# Substitutions in a helical minibinder directed at a Flavobacteriia thioredoxin

The surface covered by the binder consisted of a helical stretch and neighbouring loop residues on a thioredoxin from Flavobacteriia. It offered a small hydrophobic patch, flanked by a lysine on one side and by an aspartate and accessible loop backbone on the other.

Target sequence: MEEIRNLIYGDRPVLIDFYTDDCGPCKLLNQVLDELKAEVGDGIEIIRVDIDKEKLTTINFDSTYQIMGTPTMLLFKEGKLVWRYSGVLFKDDLLDRISPFVYETNNV

Starting minibinder, 74 residues: SRRRLERVLAAAINVFAGRPGSADELRRALVEELGLSRRLAERVVSAAEDAAREGPEAQRAVLEVIVELWRQRQ

The two are predicted to dock like this:
């Protein structure tokens, strides 16, 4: 519970996937997130929260960010919510959408 | 508004005690006294039902979450 908060205030972006076991789209997104992690590596922290098992954690996030259904992704950077999406995205589209927050950009 | 918090905490304690109908009472109190959405209230009730089976440490954690939800709405 508190460990997730510590990661959110850390140096890396944190993507949190709220899911359930009885959710087909959640299983598809989980595979996408495995592929994303393999590509991005240590540039992102990916946390998966089972909303039926981690109920207090889910309550804490729902009270602030409104977790209305599954799957729901929240992306945090330096303690702030910078991006969110409910539903499935495939890897290339997901990476395109979050890349501004994950990669350091040399804007010279 | 401390009085509203006390009503909700008492309702949660009744769930921990296993009183018939207490889950519905807690859900109503969370919505009516704290202004939670039905969705969020249902998550709290579900956590309280788990805590009733798990013991005092889990029950305390649920009460602390209820207090924090109340603080957010002050």
């Amino acid at each position: 519970m508190e460990e997730i908060r510590n990661l959110i205030y850390g140096d890396r972006p944190v993507l949190i996937d709220f899911y359930t076991d009885d959710c087909g789209p959640c299983k598809l997104l989980n595979q996408v997130l495995d592929e994303l992690k393999a590509e991005v590596g240590d540039g992102i922290e990916i946390i998966r929260v089972d909303i039926d098992k981690e109920k207090l954690t889910t309550i804490n996030f729902d009270s602030t960010y409104q977790i209305m259904g599954t799957p729901t992704m929240l992306l945090f950077k330096e303690g702030k919510l910078v991006w969110r999406y409910s539903g499935v995205l495939f890897k290339d589209d997901l990476l395109d959408r979050i890349s501004p927050f994950v990669y350091e950009t040399n804007n010279v | 508004s401390r009085r509203r918090l006390e009503r909700v905490l008492a309702a949660a304690i009744n769930v921990f005690a296993g009183r018939p109908g207490s889950a519905d009472e807690l859900r109503r109190a969370l919505v009516e006294e704290l202004g939670l959405s039905r969705r969020l209230a249902e998550r709290v009730v579900s956590a309280a039902e788990d805590a009733a089976r798990e013991g005092p440490e889990a029950q305390r954690a649920v009460l602390e979450v209820i207090v924090e939800l109340w603080r957010q709405r002050q």

All structures and effects described here were computed, and none was confirmed by experiment.

In the starting model, binder helices 3 and 4 formed the interface. The binder's Leu40, Val44 and Leu69 gathered around target Ile59, while its Arg39 and Arg43 formed salt bridges with target Asp62 and hydrogen bonds to the backbone of target Ile67. Binder Ser46 and Asp50 engaged target Lys55, binder Val65 rested on target Leu56, and binder Gln72 hydrogen-bonded to target Ser63. Every substitution was made in the binder, and each variant was compared with the working design, the best sequence up to that point.

## L9R+A61E

L9R+A61E was predicted to stabilize the complex greatly and became the working design. Position 9, in helix 1, had no consistent target contact as leucine or arginine, and Glu61 in helix 4 only grazed target Leu56, as alanine had. The contacts did not explain the gain, which could not be assigned to either substitution alone.

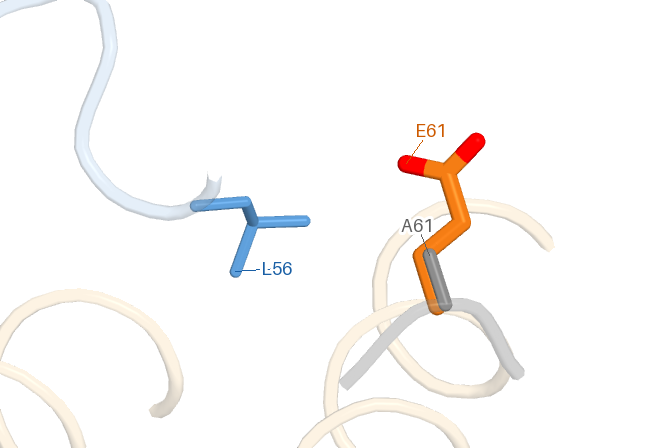
A61E beside target Leu56, with the old side chain in gray, the new one in orange and the target in blue. The close-ups each come from a single predicted structure, whose polar contacts are dashed; the discussion ignores those that don't recur across predictions.

## L40A+R43K+L69R

Predicted affinity fell sharply with L40A+R43K+L69R. All three original residues had lain against target Ile59, and the variant could not be placed reliably. Shortening Leu40, replacing the guanidinium of Arg43 and bringing charge to the hydrophobic patch could each have contributed.

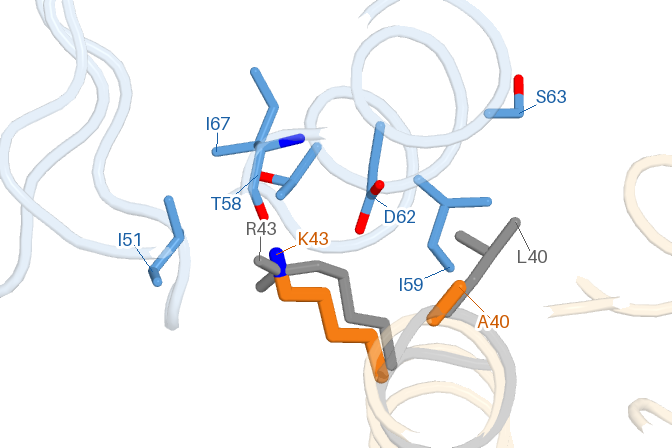
R43K and L40A, superimposed on the earlier pose, with target Ile59, Asp62, Ser63 and Ile67.

## I13R+V31I+E42R

The I13R+V31I+E42R variant was predicted to bind better and was carried forward as the working design. These positions, in helices 1, 2 and 3 respectively, made no persistent target contact before or after. The added positive charge or altered packing within the binder may have helped, but the contacts offered no explanation.

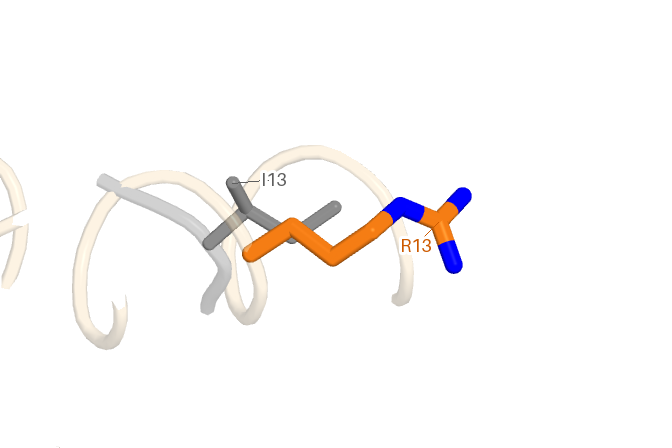
I13R, with no target residue near enough to be drawn.

## R38E+V65A

R38E+V65A left predicted affinity about the same and was not retained. The charge reversal at position 38 in helix 3 involved no lasting target contact. Ala65 gave up most of valine's packing against target Leu56, suggesting that this contact was dispensable here.

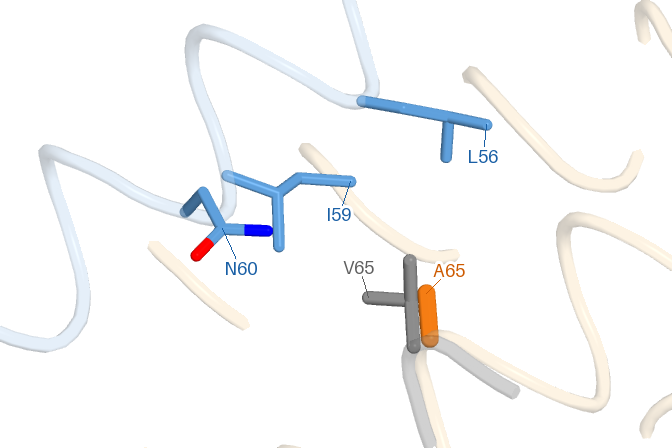
V65A with target Leu56, Ile59 and Asn60.

## S46D+E61W

S46D+E61W was predicted to destabilize the complex severely and was discarded. Asp46 lay against target Lys55 without the hydrogen bond that serine had made, and binder Ala47 also settled against that lysine. Trp61, despite its bulk, still only brushed target Leu56. These modest contact changes did not readily account for so large a loss.

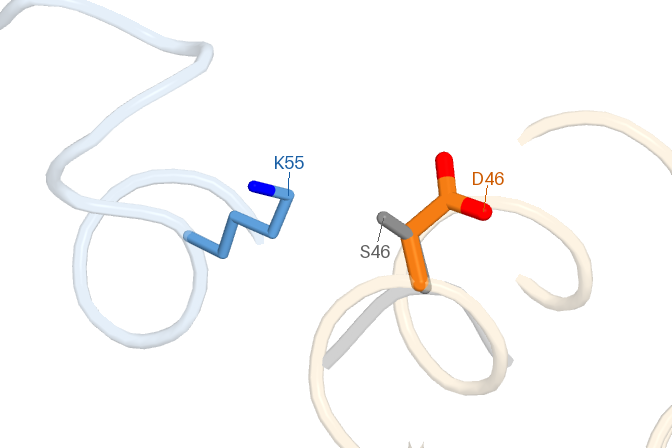
S46D beside target Lys55.

## R4K+N14P+E68R

With R4K+N14P+E68R, predicted binding was essentially unchanged, and the working design stood. Positions 4 and 14 in helix 1 remained without regular target contact. Arg68 in helix 4 gained a hydrogen bond to target Asn60 that glutamate had lacked. Either that bond added little, or another change, perhaps the helix-disfavouring proline, offset it.

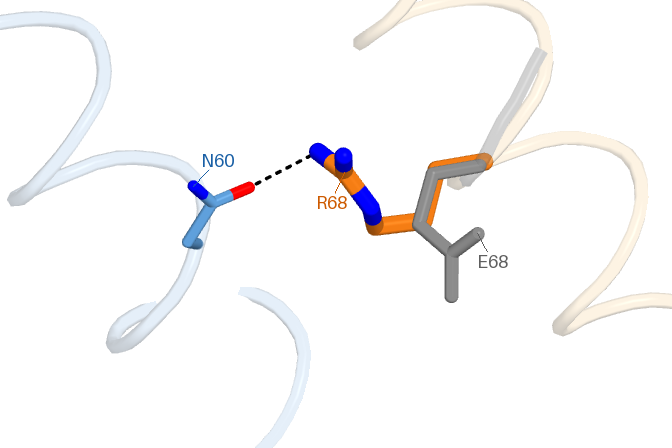
E68R beside target Asn60.

## R39K+D50S

The R39K+D50S variant was predicted to bind much worse. Lys39 preserved the links to target Asp62, Met68 and the Ile67 backbone, but lost arginine's packing against Ile67. Ser50 still touched target Lys55, now joined by binder Ala47, but could not replace aspartate's salt bridge. The loss may have reflected the missing flat guanidinium group, the missing charge pair, or both.

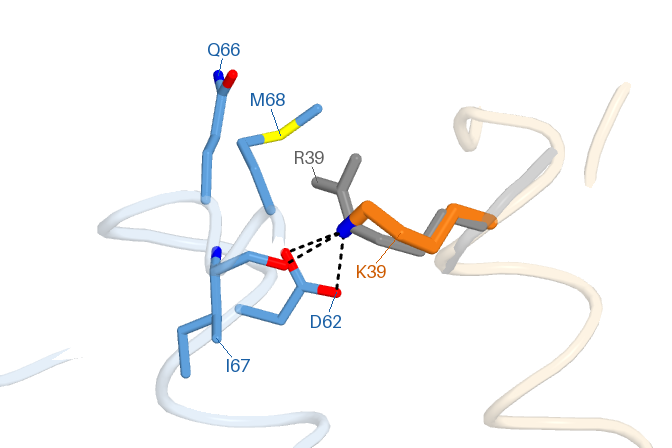
R39K with target Asp62, Gln66, Ile67 and Met68.

## S46E+E61R+Q72R

Predicted affinity held roughly steady with S46E+E61R+Q72R, which was not adopted. Glu46 traded the hydrogen bond to target Lys55 for packing, which binder Ala47 also gained, and Arg61 stayed marginal to target Leu56. Arg72 exchanged the bond to target Ser63 for bonds to target Thr64 and the Asn60 backbone. Binder Ser46, Glu61 and Gln72 therefore appeared replaceable, at least in this combination.

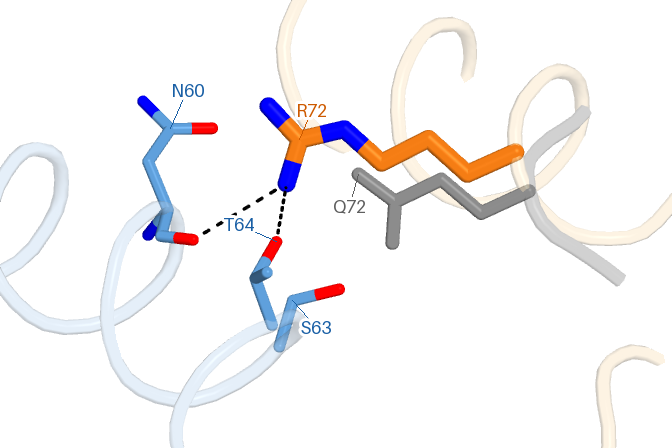
Q72R with target Asn60, Ser63 and Thr64.

## R43E+A47S+V62W

R43E+A47S+V62W caused a steep fall in predicted affinity. No dependable binding geometry emerged. Binder Arg43 had paired with target Asp62, so glutamate there plausibly introduced repulsion. Binder Ala47 and Val62 had only skimmed the surface around target Leu56, although added polarity or bulk at those sites may also have mattered.

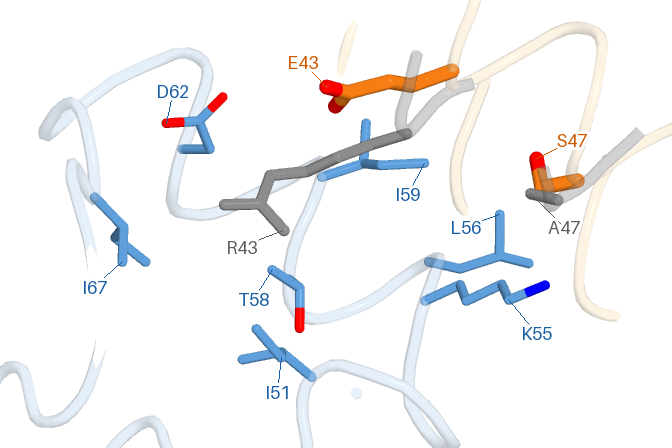
R43E and A47S with target Lys55, Ile59, Asp62 and Ile67.

## V44M+E61K+Q72Y

V44M+E61K+Q72Y was predicted to bind worse and was set aside. Met44 maintained valine's contact with target Ile59, and Lys61 remained at the fringe of target Leu56. Tyr72 lost the hydrogen bond to target Ser63 and scarcely reached target Thr64. That unreplaced bond was one possible cause, and the greater flexibility of methionine another.

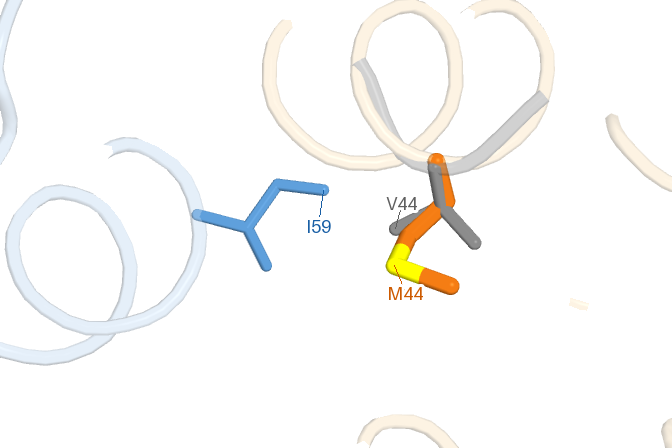
V44M beside target Ile59.

## R39E+L40N+S46Q

A large destabilization of the complex was predicted for R39E+L40N+S46Q. The variant's placement was uncertain, so only the former contacts could guide interpretation. Glu39 put a negative charge where arginine had met target Asp62, Asn40 put a polar amide where leucine had covered target Ile59, and Gln46 replaced a hydrogen-bond partner of target Lys55.

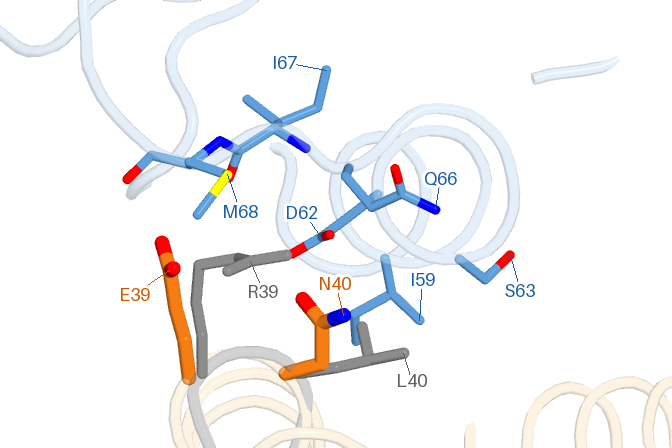
R39E and L40N, superimposed on the earlier pose, with target Ile59, Asp62, Ile67 and Met68.

## R39E+L40E+S46E

R39E+L40E+S46E was likewise predicted to bind far worse. The model gave no trustworthy arrangement of the complex. Because S46E had been tolerated in another combination, the likelier causes were the carboxylates at positions 39 and 40, which would have faced target Asp62 in the original geometry.

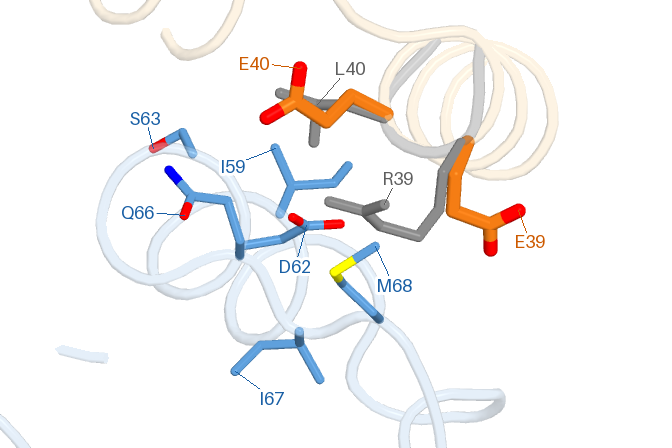
R39E and L40E, overlaid on the earlier pose, with target Ile59, Asp62, Ser63 and Ile67.

## L40V+R43E+A47S

Predicted affinity dropped heavily with L40V+R43E+A47S. New contacts could not be assigned with confidence. Glu43 again reversed a charge that had complemented target Asp62, while valine, shorter than leucine and less suited to a helix, may have covered target Ile59 poorly.

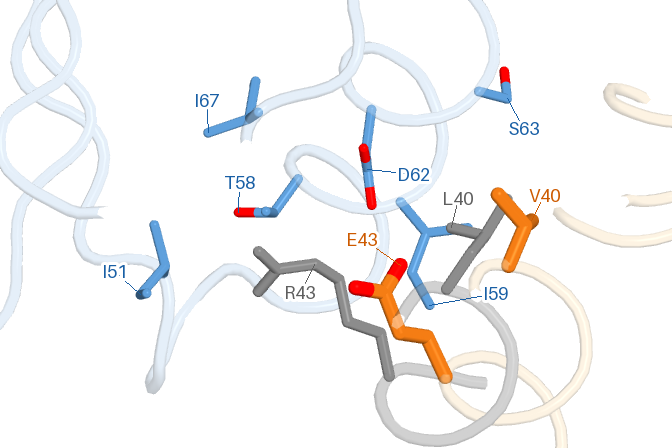
R43E and L40V with target Thr58, Ile59, Asp62 and Ser63.

## L40F+V65A+L69V

L40F+V65A+L69V was predicted to destabilize the complex strongly. Phe40 kept leucine's contacts with target Ile59, Asp62 and Ser63, but Ala65 hardly reached target Leu56, and Val69 only grazed target Ile59 and Ser63. Since V65A had been tolerated alongside R38E, thinner packing at position 69 or an awkward aromatic fit at position 40 seemed more likely to be responsible.

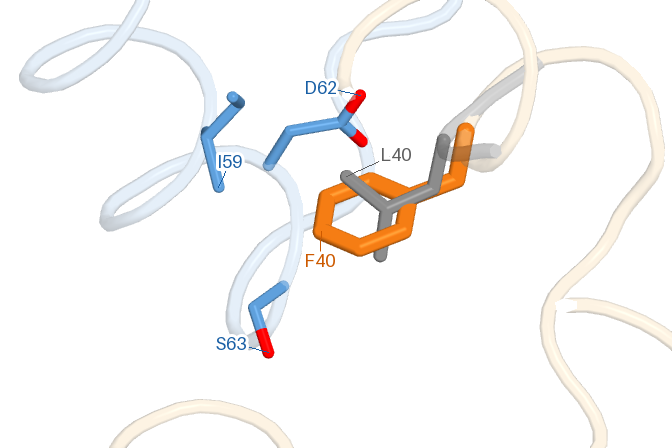
L40F with target Ile59, Asp62 and Ser63.

## L40M+A47K+E61L

Much worse binding was predicted for L40M+A47K+E61L. The binder had no well-defined position on the target. Ala47 had sat close to target Lys55, so a lysine there could have caused crowding or repulsion. Its effect could not be separated from those of the flexible Met40 and the peripheral Leu61.

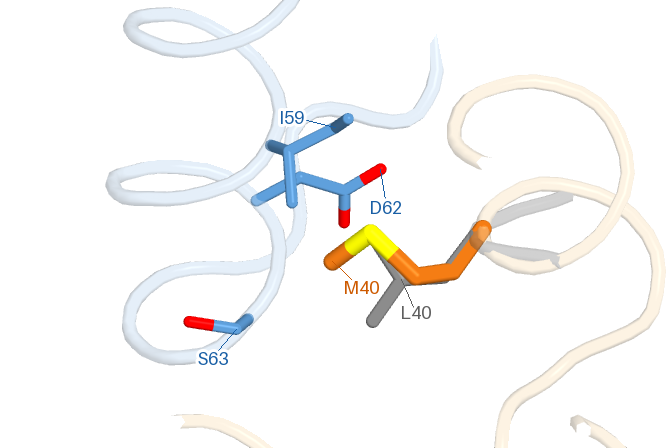
L40M, superimposed on the earlier pose, with target Ile59, Asp62 and Ser63.

## R39L+L40V+V65Q

With R39L+L40V+V65Q, predicted affinity fell by a wide margin. The binding mode was unresolved. Leu39 could supply neither arginine's salt bridge to target Asp62 nor its hydrogen bond to the target loop, and the shorter Val40 and polar Gln65 may have weakened packing on target Ile59 and Leu56.

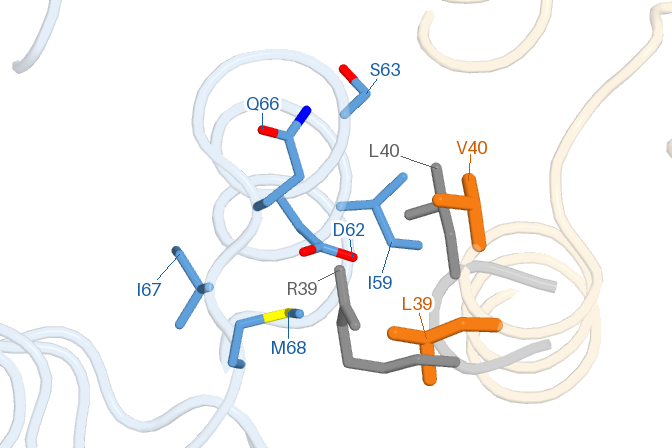
R39L and L40V with target Ile59, Asp62, Ile67 and Met68.

## R39K+A47M

R39K+A47M was predicted to destabilize the complex greatly. Unlike R39K+D50S, it could not be positioned reliably, which hinted that methionine fitted poorly where alanine had lightly touched target Lys55, Leu56 and Ile59. Both Lys39 variants fared badly, although neither isolated that substitution.

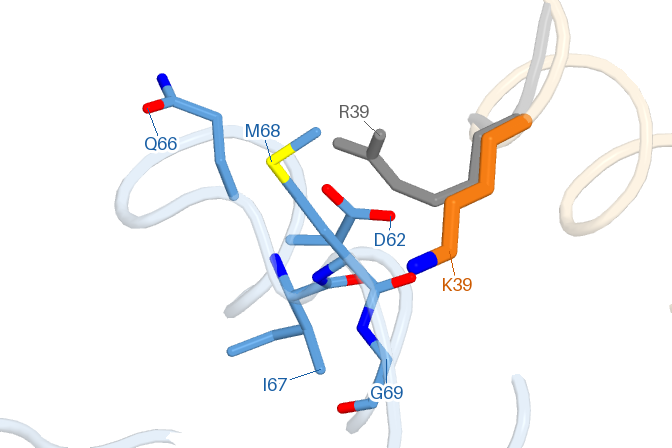
R39K, overlaid on the earlier pose, with target Asp62, Gln66, Ile67 and Met68.

## The final design and the preferences of the target

The best design overall carried L9R+A61E and I13R+V31I+E42R.

Final sequence: SRRRLERVRAAARNVFAGRPGSADELRRALIEELGLSRRLARRVVSAAEDAAREGPEAQREVLEVIVELWRQRQ

It was predicted to bind far better than the starting design. Its confidently modelled interface retained the original contacts, leaving the source of the improvement unexplained.

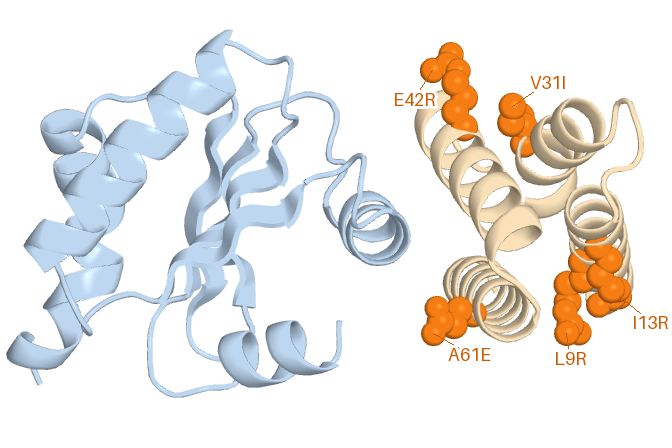
The whole final complex, with the target in pale blue, the binder in pale orange and side chains that differ from the start as orange spheres.

Because substitutions were always combined, preferences at single positions remained inferences. The predictions favoured arginines at binder positions 39 and 43, facing target Asp62 and the Ile67 backbone, and aliphatic side chains around target Ile59, namely the binder's Leu40, Val44 and Leu69. Near target Lys55, they favoured an acidic residue at binder position 50 and a small one at 47, while position 72 appeared to suit a side chain that kept a hydrogen bond to the target helix. Binder positions 46, 61 and 65 accepted change in some combinations. The predictions argued against replacing either arginine, particularly with an acid, against exchanging Leu40 or shortening Leu69, and against adding bulk at position 47.